The target is a flavin reductase-like domain protein from Hyphomicrobiales. Its binding site combines an exposed helix rich in charged residues with a neighbouring hydrophobic patch, bordered by loops and arginines.

Target sequence: MSVVEGEASVPTSADELKRAFRDVFSQLASGVSVVTFWRGGNLHGFTATSVTSVSLVPPRVLFCVAQSSRSYASLSTGMSVGISILTSGQRELSDRFASKLAPGSYDDVELIGGTHRAPLIAGALGHLSADIVDLIPSGDHAIVLCDIHSAQAAGGGTPLLYHARNYHTIHQSS

The starting design was a 79-residue minibinder: MIFRLDKEEYKEKLKELDEEGYSHITGIYDADSDSYFLFPSNIGNLSEEEIAEKIADELGLDYDDVLELVEDKFENLEF

This is the structural model for those sequences.
């Protein structure tokens, strides 16, 4: 037997483990959100599937951001961010905000009007206004812990979901 | 077949493909040109490198530039 089963069948390299981890995690269906903030008077943001509730009292969420991203370099404790939970009709926005390179501008992105401290994307399924209370480096990402000071759910729509590298939504059973 | 579309063309093409019953549709945004690559084919078994090669070859683009865009998307949507 010239094939060593342990060598061929055991993915022990760091690269093999990363691939297997990503394959497993791609099976965890997630809602899709966009995290937005102001920088120099301009809209910035990124797509996130890691938005997670942390606490009800006080209301807190977290999300993760790559430490290599321009968004991470722009985020600091005390900043305000908006979190917009996308509807199934907003996959173009999900794709657009999933780039580490910002376009020349996001001026064409429709935002909720008013005096919000951070931008919120119009037409989303729900909105959270948050203040960053901590950034916790963890491997190649950081956990961004936020206190919530405003929350609004929309009165309808279906969610944008991500599973197996594809976008989906929920179909209502009869 | 890979499309390169501006924002409005992309939104229209997505609706068209959905109505035609496509179940595997991938979009990758390119910030430098403010345009989208649209991949109406099953890419579930392709690596990021294979996806980037296919886009770069079909559209005559630099492989390393396309690979960065593909990697950016999947990092944002997986983590």
């Amino acid at each position: 037997m010239s094939v060593v089963e342990g060598e061929a069948s055991v993915p022990t390299s760091a690269d093999e483990l990363k691939r297997a981890f990503r394959d497993v995690f791609s099976q965890l269906a997630s809602g899709v959100s966009v995290v937005t903030f102001w920088r120099g008077g301009n809209l910035h943001g990124f797509t996130a599937t890691s938005v997670t509730s942390v606490s009800l009292v006080p209301p807190r969420v977290l999300f993760c951001v790559a430490q290599s991203s321009r968004s991470y370099a722009s985020l600091s404790t005390g900043m305000s961010v908006g979190i917009s939970i996308l509807t199934s009709g907003q996959r173009e926005l999900s794709d657009r905000f999933a780039s580490k390179l910002a376009p020349g501008s996001y001026d064409d992105v429709e935002l909720i009007g008013g005096t919000h401290r951070a931008p919120l994307i119009a037409g989303a399924l729900g909105h959270l206004s948050a203040d960053i209370v901590d950034l916790i480096p963890s491997g190649d990402h950081a956990i961004v812990l936020c206190d919530i000071h405003s929350a609004q759910a929309a009165g309808g729509g279906t969610p944008l979901l991500y599973h197996a590298r594809n976008y989906h939504t929920i179909h209502q059973s009869s | 077949m890979i499309f390169r579309l501006d924002k409005e063309e992309y939104k229209e093409k997505l609706k068209e493909l959905d109505e035609e019953g496509y179940s595997h549709i991938t979009g990758i945004y390119d910030a430098d040109s403010d345009s989208y690559f649209l991949f109406p084919s099953n890419i579930g078994n392709l690596s990021e490198e294979e996806i980037a090669e296919k886009i770069a070859d079909e559209l005559g683009l630099d492989y390393d530039d396309v690979l960065e865009l593909v990697e950016d998307k999947f990092e944002n949507l997986e983590f």

All structures and binding effects described here were computed, and none was measured.

In the starting model, the binder's first helix and two of its strands lay against the target's charged helix, around R91, E92, D95 and R96. Its third helix and tail reached across the hydrophobic patch, formed by target V32, T47, Y162 and Y167, towards target R22 and R165. Each round edited the parent, meaning the best design so far, and edits were carried forward only when the variant came out ahead.

## Round 1: I25→V

Binder I25, on the second strand, only grazed target R91 and N166, and I25→V shortened it by one carbon. The variant scored level with the parent and was not kept. Valine made similarly faint contact with target R91 and Y167, suggesting that the missing methyl group had contributed little.

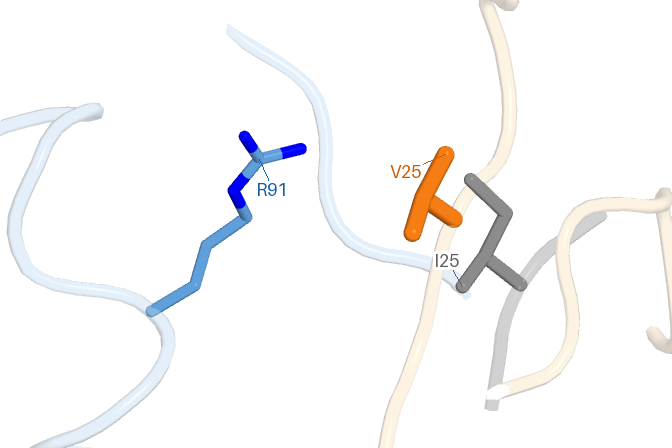
I25→V beside target R91, with the old side chain in gray, the new one in orange and the target in blue. Only one of the repeated predictions is pictured each time, with dashes for its possible hydrogen bonds; only those that persist from model to model count as bonds in the text.

## Round 2: Y10→R and I25→N

Y10→R replaced a first-helix tyrosine that rested on target E92 and hydrogen-bonded to D95, while I25→N made the peripheral strand position polar. The prediction was essentially unchanged, so the parent stayed. Binder R10 formed a salt bridge with target E92 but sat near the like charge of R96, and binder N25 remained marginal. Gains and losses may have cancelled.

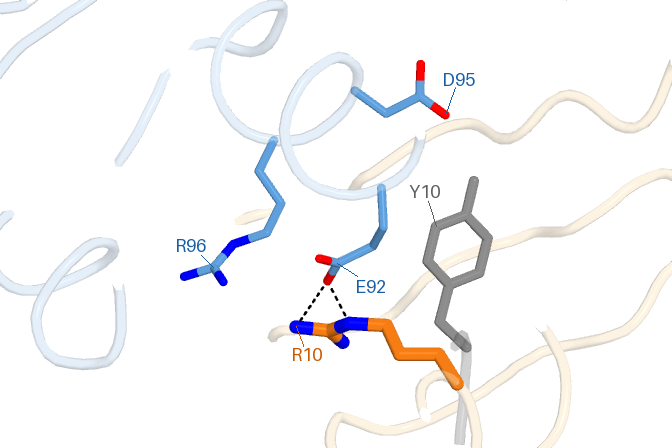
Y10→R with target E92, D95 and R96.

## Round 3: E75→F

On the binder's third helix, E75 paired with target K100 and lay against H141. E75→F exchanged the acid for an aromatic ring. This variant came out far behind in the prediction. It could not be placed reliably on the target, so there were no new contacts to explain the drop or to pin it on the lost charge.

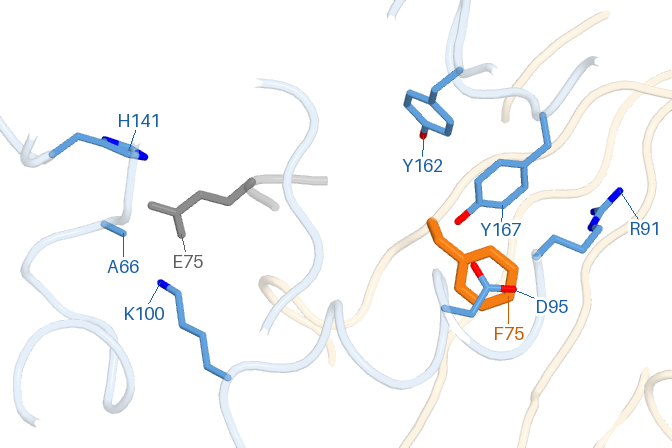
E75→F laid onto the parent's pose, with target residues including K100 and H141.

## Round 4: Y29→A and Y36→F

Two tyrosines on the binder's strands covered target D95 and R96. Y29 also reached target P103, and Y36 packed against and hydrogen-bonded to target E92. With Y29→A and Y36→F, the design was expected to be a weaker binder. The alanine scarcely reached target D95 and S99, and the phenylalanine kept only the R96 contact. Reduced coverage of the helix probably mattered, though either edit could have been responsible.

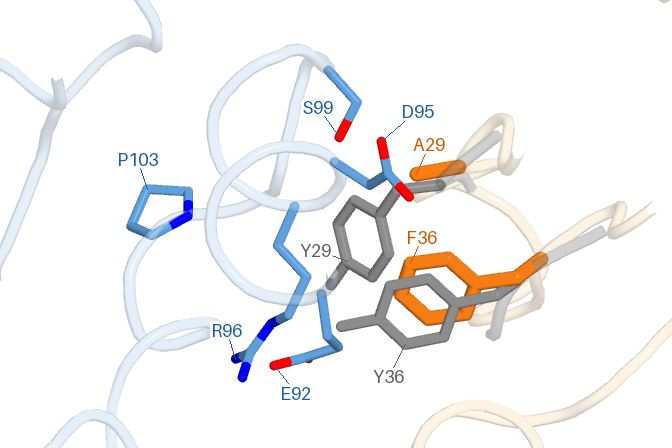
Y29→A and Y36→F with target E92, D95, R96, S99 and P103.

## Round 5: H24→N

H24→N altered a binder loop residue that just brushed target N166. It made no appreciable difference to the prediction and was left behind. Asparagine brushed the same residue, as might be expected where neither side chain does much at the interface.

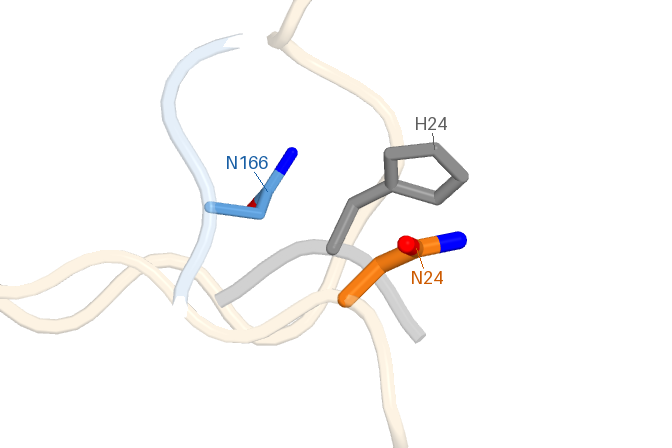
H24→N next to target N166.

## Round 6: Y29→N

Y29→N, made alone, removed the binder ring that lay across target D95, R96 and P103. The variant scored below the parent. Asparagine made only glancing contact with target D95, and nearby contacts rearranged, with binder Y36 losing its packing against target E92. As in round 4, a short side chain seemed unable to span the surface that tyrosine covered.

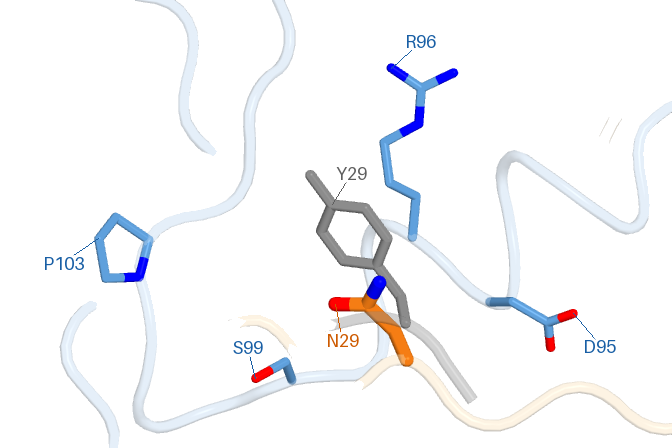
Y29→N with target D95, R96, S99 and P103.

## Round 7: E48→A and K73→L

Binder E48, on the second helix, formed a salt bridge with target R22. Binder K73, on the third, formed one with target D95 and shared a backbone hydrogen bond with A98. Together, E48→A and K73→L were expected to hurt. Alanine had no lasting contact, leucine merely skimmed target A98, and binder E78 also lost its bridge to target R22. The lost charge pairs were a plausible cause, but the two edits could not be separated.

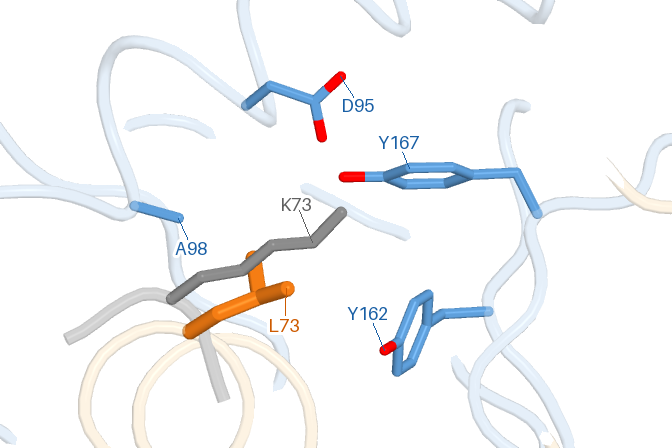
K73→L with target D95, A98, Y162 and Y167.

## Round 8: K7→R and L77→M

K7→R changed a first-helix lysine that touched target E92 and paired with D108, close to R96. L77→M changed the third-helix leucine seated on the target's hydrophobic patch. The pair came out ahead in the prediction, giving a new parent.

Binder R7 now bridged both target E92 and D108 and packed against R96 despite their shared charge. Binder M77 kept the leucine's contacts, including a backbone hydrogen bond to target T49, while binder N76 gained one to the backbone of target T47. Arginine's broad head may suit the two acids, and flexible methionine may settle well on the patch, but neither was tested alone.

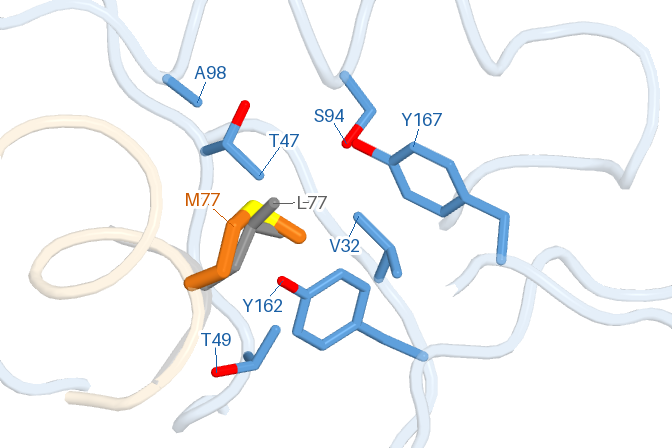
L77→M among target residues including V32, T47, T49, Y162 and Y167.

## Round 9: I25→R and D72→E

In the new parent, I25 lay at the fringe of target R91, N166 and Y167, and binder D72, on the third helix, was salt-bridged to target K100. Combining I25→R with D72→E put the design behind in the prediction. Arginine hydrogen-bonded to target N166, while glutamate touched target S99 and K100 and traded the salt bridge for a bond to the K100 backbone. That trade, or the loss of binder N76's bond to target T47, may have outweighed several added contacts.

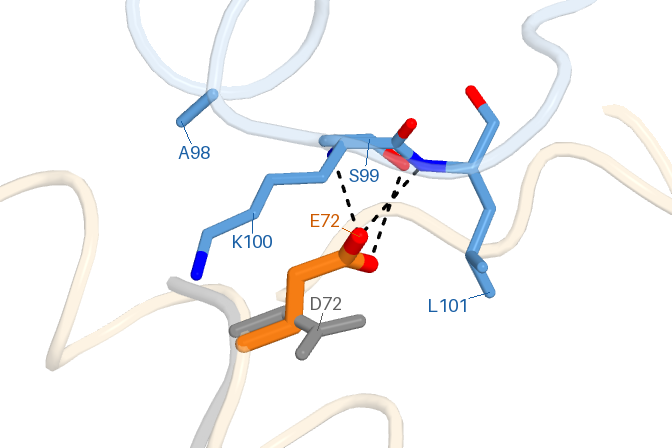
D72→E with target A98, S99, K100 and L101.

## Round 10: Y10→K and I25→T

Y10→K removed the ring against target E92 and the hydroxyl bonded to D95, and I25→T altered the lightly engaged strand position. The result scored below the parent. Lysine paired with target D95 and threonine stayed peripheral, but target E92 lost both its salt bridge to binder R7 and its hydrogen bond to binder Y36. One new charge pair apparently did not make up for disturbing that network.

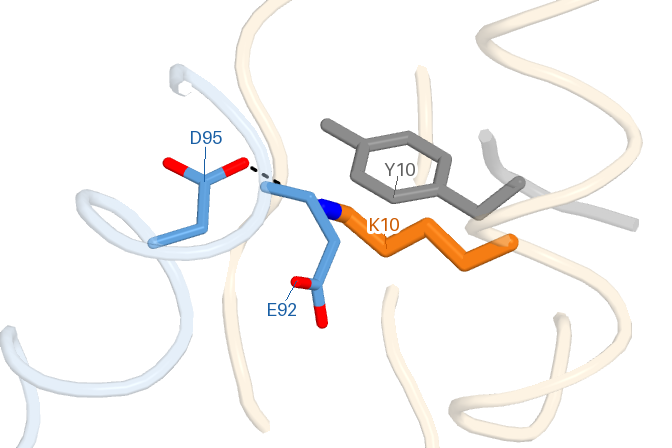
Y10→K with target E92 and D95.

## Round 11: Y36→G

Binder Y36 hydrogen-bonded to target E92 and lay over both E92 and D95. Y36→G removed its side chain entirely, and the variant was expected to be a much weaker binder. No dependable bound arrangement emerged. Beyond giving up those contacts, glycine may have destabilized the third strand, since it is poorly suited to sheets.

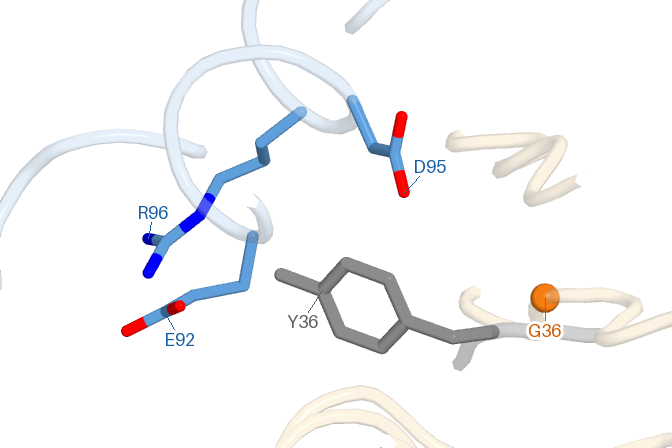
Y36→G with target E92, D95 and R96.

## Round 12: R7→P and Y10→H

R7→P and Y10→H both fell in the binder's first helix, where the arginine bridged target E92 and D108 and the tyrosine bonded to D95. This design scored far below the parent. Proline hardly reached target E92, and histidine rested on it without bonding to D95. The missing polar contacts probably contributed, and proline may also have distorted the helix.

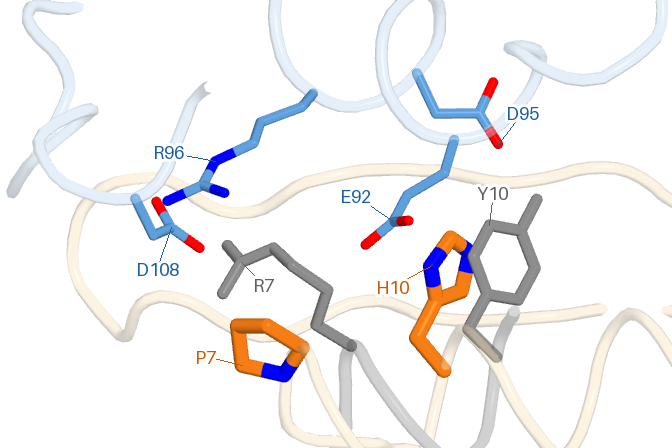
R7→P and Y10→H with target E92, D95, R96 and D108.

## Round 13: D18→E and E48→D

D18→E lengthened a first-helix acid paired with target R91, while E48→D shortened the acid paired with target R22. The variant was expected to be a stronger binder, and both edits were carried forward.

Binder E18 lost its salt bridge, but D48 engaged both target R22 and R165. Binder I43 also settled against target R165, and the backbone of binder I25 bonded to target R91. The shorter acid may fit better between the two arginines, although the improvement belonged to the pair of edits.

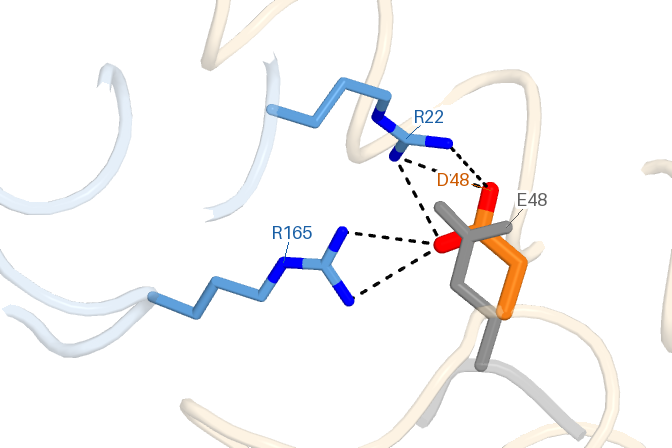
E48→D with target R22 and R165.

## Round 14: R7→E

R7→E reversed the charge of the binder residue that bridged target E92 and D108 and leaned on R96. In the prediction it came out far behind. Glutamate touched target E92 but now faced two acids with a negative charge of its own. Attraction had most likely turned to repulsion, which the nearby target R96 did not offset.

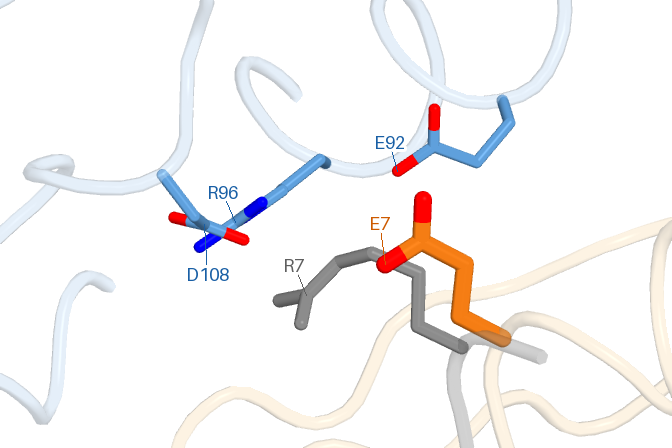
R7→E with target E92, R96 and D108.

## Round 15: D72→K

Binder D72 lay against target K100 and formed a salt bridge with it. The charge reversal D72→K was expected to hurt. Lysine still packed against target S99 and K100, but neither it nor binder E75 paired with K100, and new contacts to target R19 did not compensate. Taken with round 9, this suggested that a short acid suits the position.

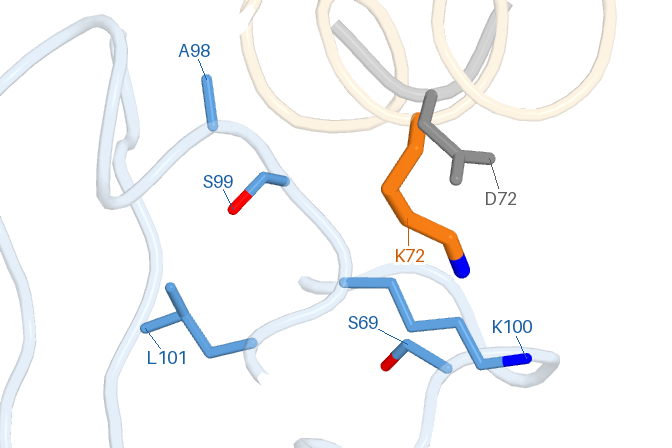
D72→K with target residues including S99, K100 and L101.

## Round 16: E75→Y

E75→Y put a tyrosine where the binder's glutamate paired with target K100 and touched H141. It scored about the same as the parent, which was retained. Tyrosine lay against target D140 and H141 and hydrogen-bonded to D140, so the K100 bridge appeared replaceable. The hydroxyl might explain the contrast with phenylalanine in round 3, although the parents differed too.

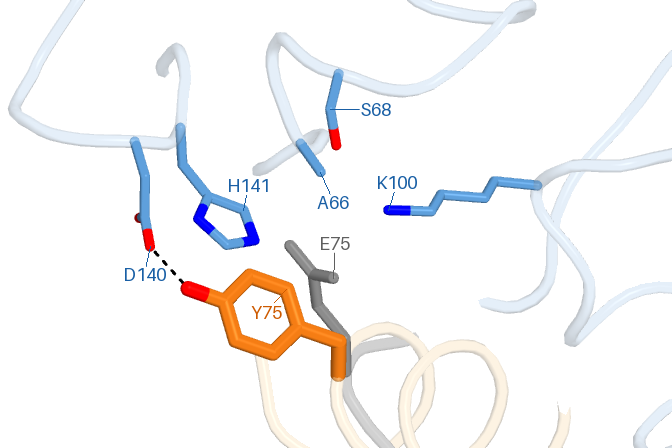
E75→Y with target residues including K100, D140 and H141.

## Round 17: L14→M and E18→I

On the binder's first helix, L14 rested against target R91, which binder E18 only just reached. With L14→M and E18→I, the design scored far below the parent. The binder shifted, bringing methionine onto target E92 and R96 and isoleucine onto R91 and E92. Binder I25 lost its backbone bond to target R91, and binder E75 its bridge to target K100. These hydrophobic side chains may have favored a poorer placement along the charged helix.

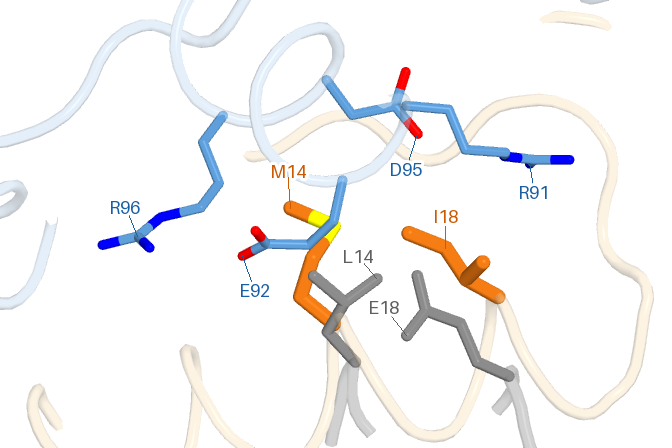
L14→M and E18→I with target R91, E92, D95 and R96, the old binder laid onto the new pose.

## Round 18: K73→H

K73→H replaced the third-helix lysine that was salt-bridged to target D95. The edit was expected to help and was kept. Histidine packed against D95 without the bridge, and binder F79 lost a backbone hydrogen bond to target S50. The contacts alone did not explain the gain, though a compact ring may fit here more easily than a long, flexible lysine.

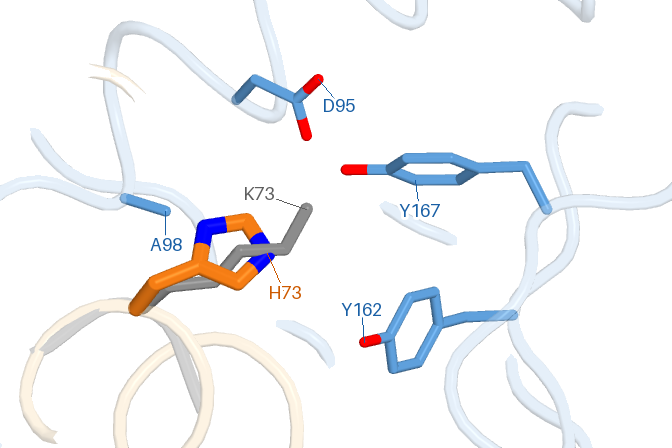
K73→H with target D95, A98, Y162 and Y167.

## The resulting design

The best design was that of round 18, carrying K7→R, D18→E, E48→D, K73→H and L77→M. It came out far ahead of the start in the prediction, with a confidently modelled interface.

Final sequence: MIFRLDREEYKEKLKELEEEGYSHITGIYDADSDSYFLFPSNIGNLSDEEIAEKIADELGLDYDDVLELVEDHFENMEF

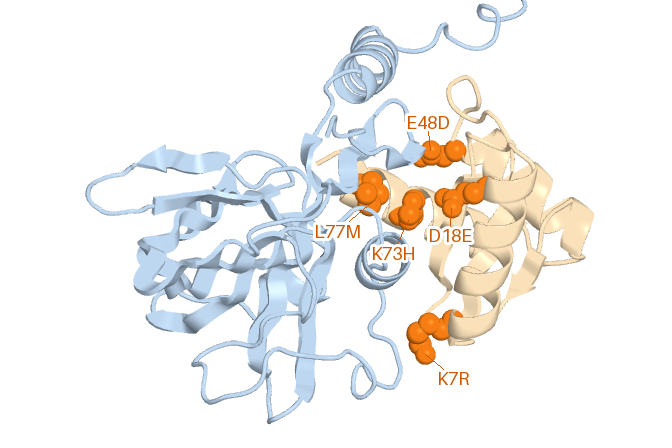
The final complex, with the target in pale blue, the binder in pale orange and side chains that differ from the start as orange spheres.

## What this target wants from a binder

At the target's charged helix, the predictions favor an arginine at binder position 7, reaching target E92 and D108, and tyrosines at binder positions 10, 29 and 36. Their rings cover the surface, while Y10 and Y36 add hydrogen bonds to target D95 and E92 respectively.

Across the rest of the site, they favor a hydrophobic side chain such as methionine at binder position 77, against target T47, Y162 and Y167, and acids at binder positions 48 and 78, facing target R22 and R165. That evidence is less direct, because positions 48 and 77 changed only in paired edits and 78 was never varied. On the binder's third helix, aspartate is preferred at 72 and histidine over lysine at 73, while 75 accepts glutamate or tyrosine. Binder positions 24 and 25 appear tolerant of modest changes.

The predictions argue against an acid at binder position 7, a lysine at 72, a phenylalanine at 75 and small side chains at 29 or 36. Paired edits also caution against proline at 7, and against combining methionine at 14 with isoleucine at 18.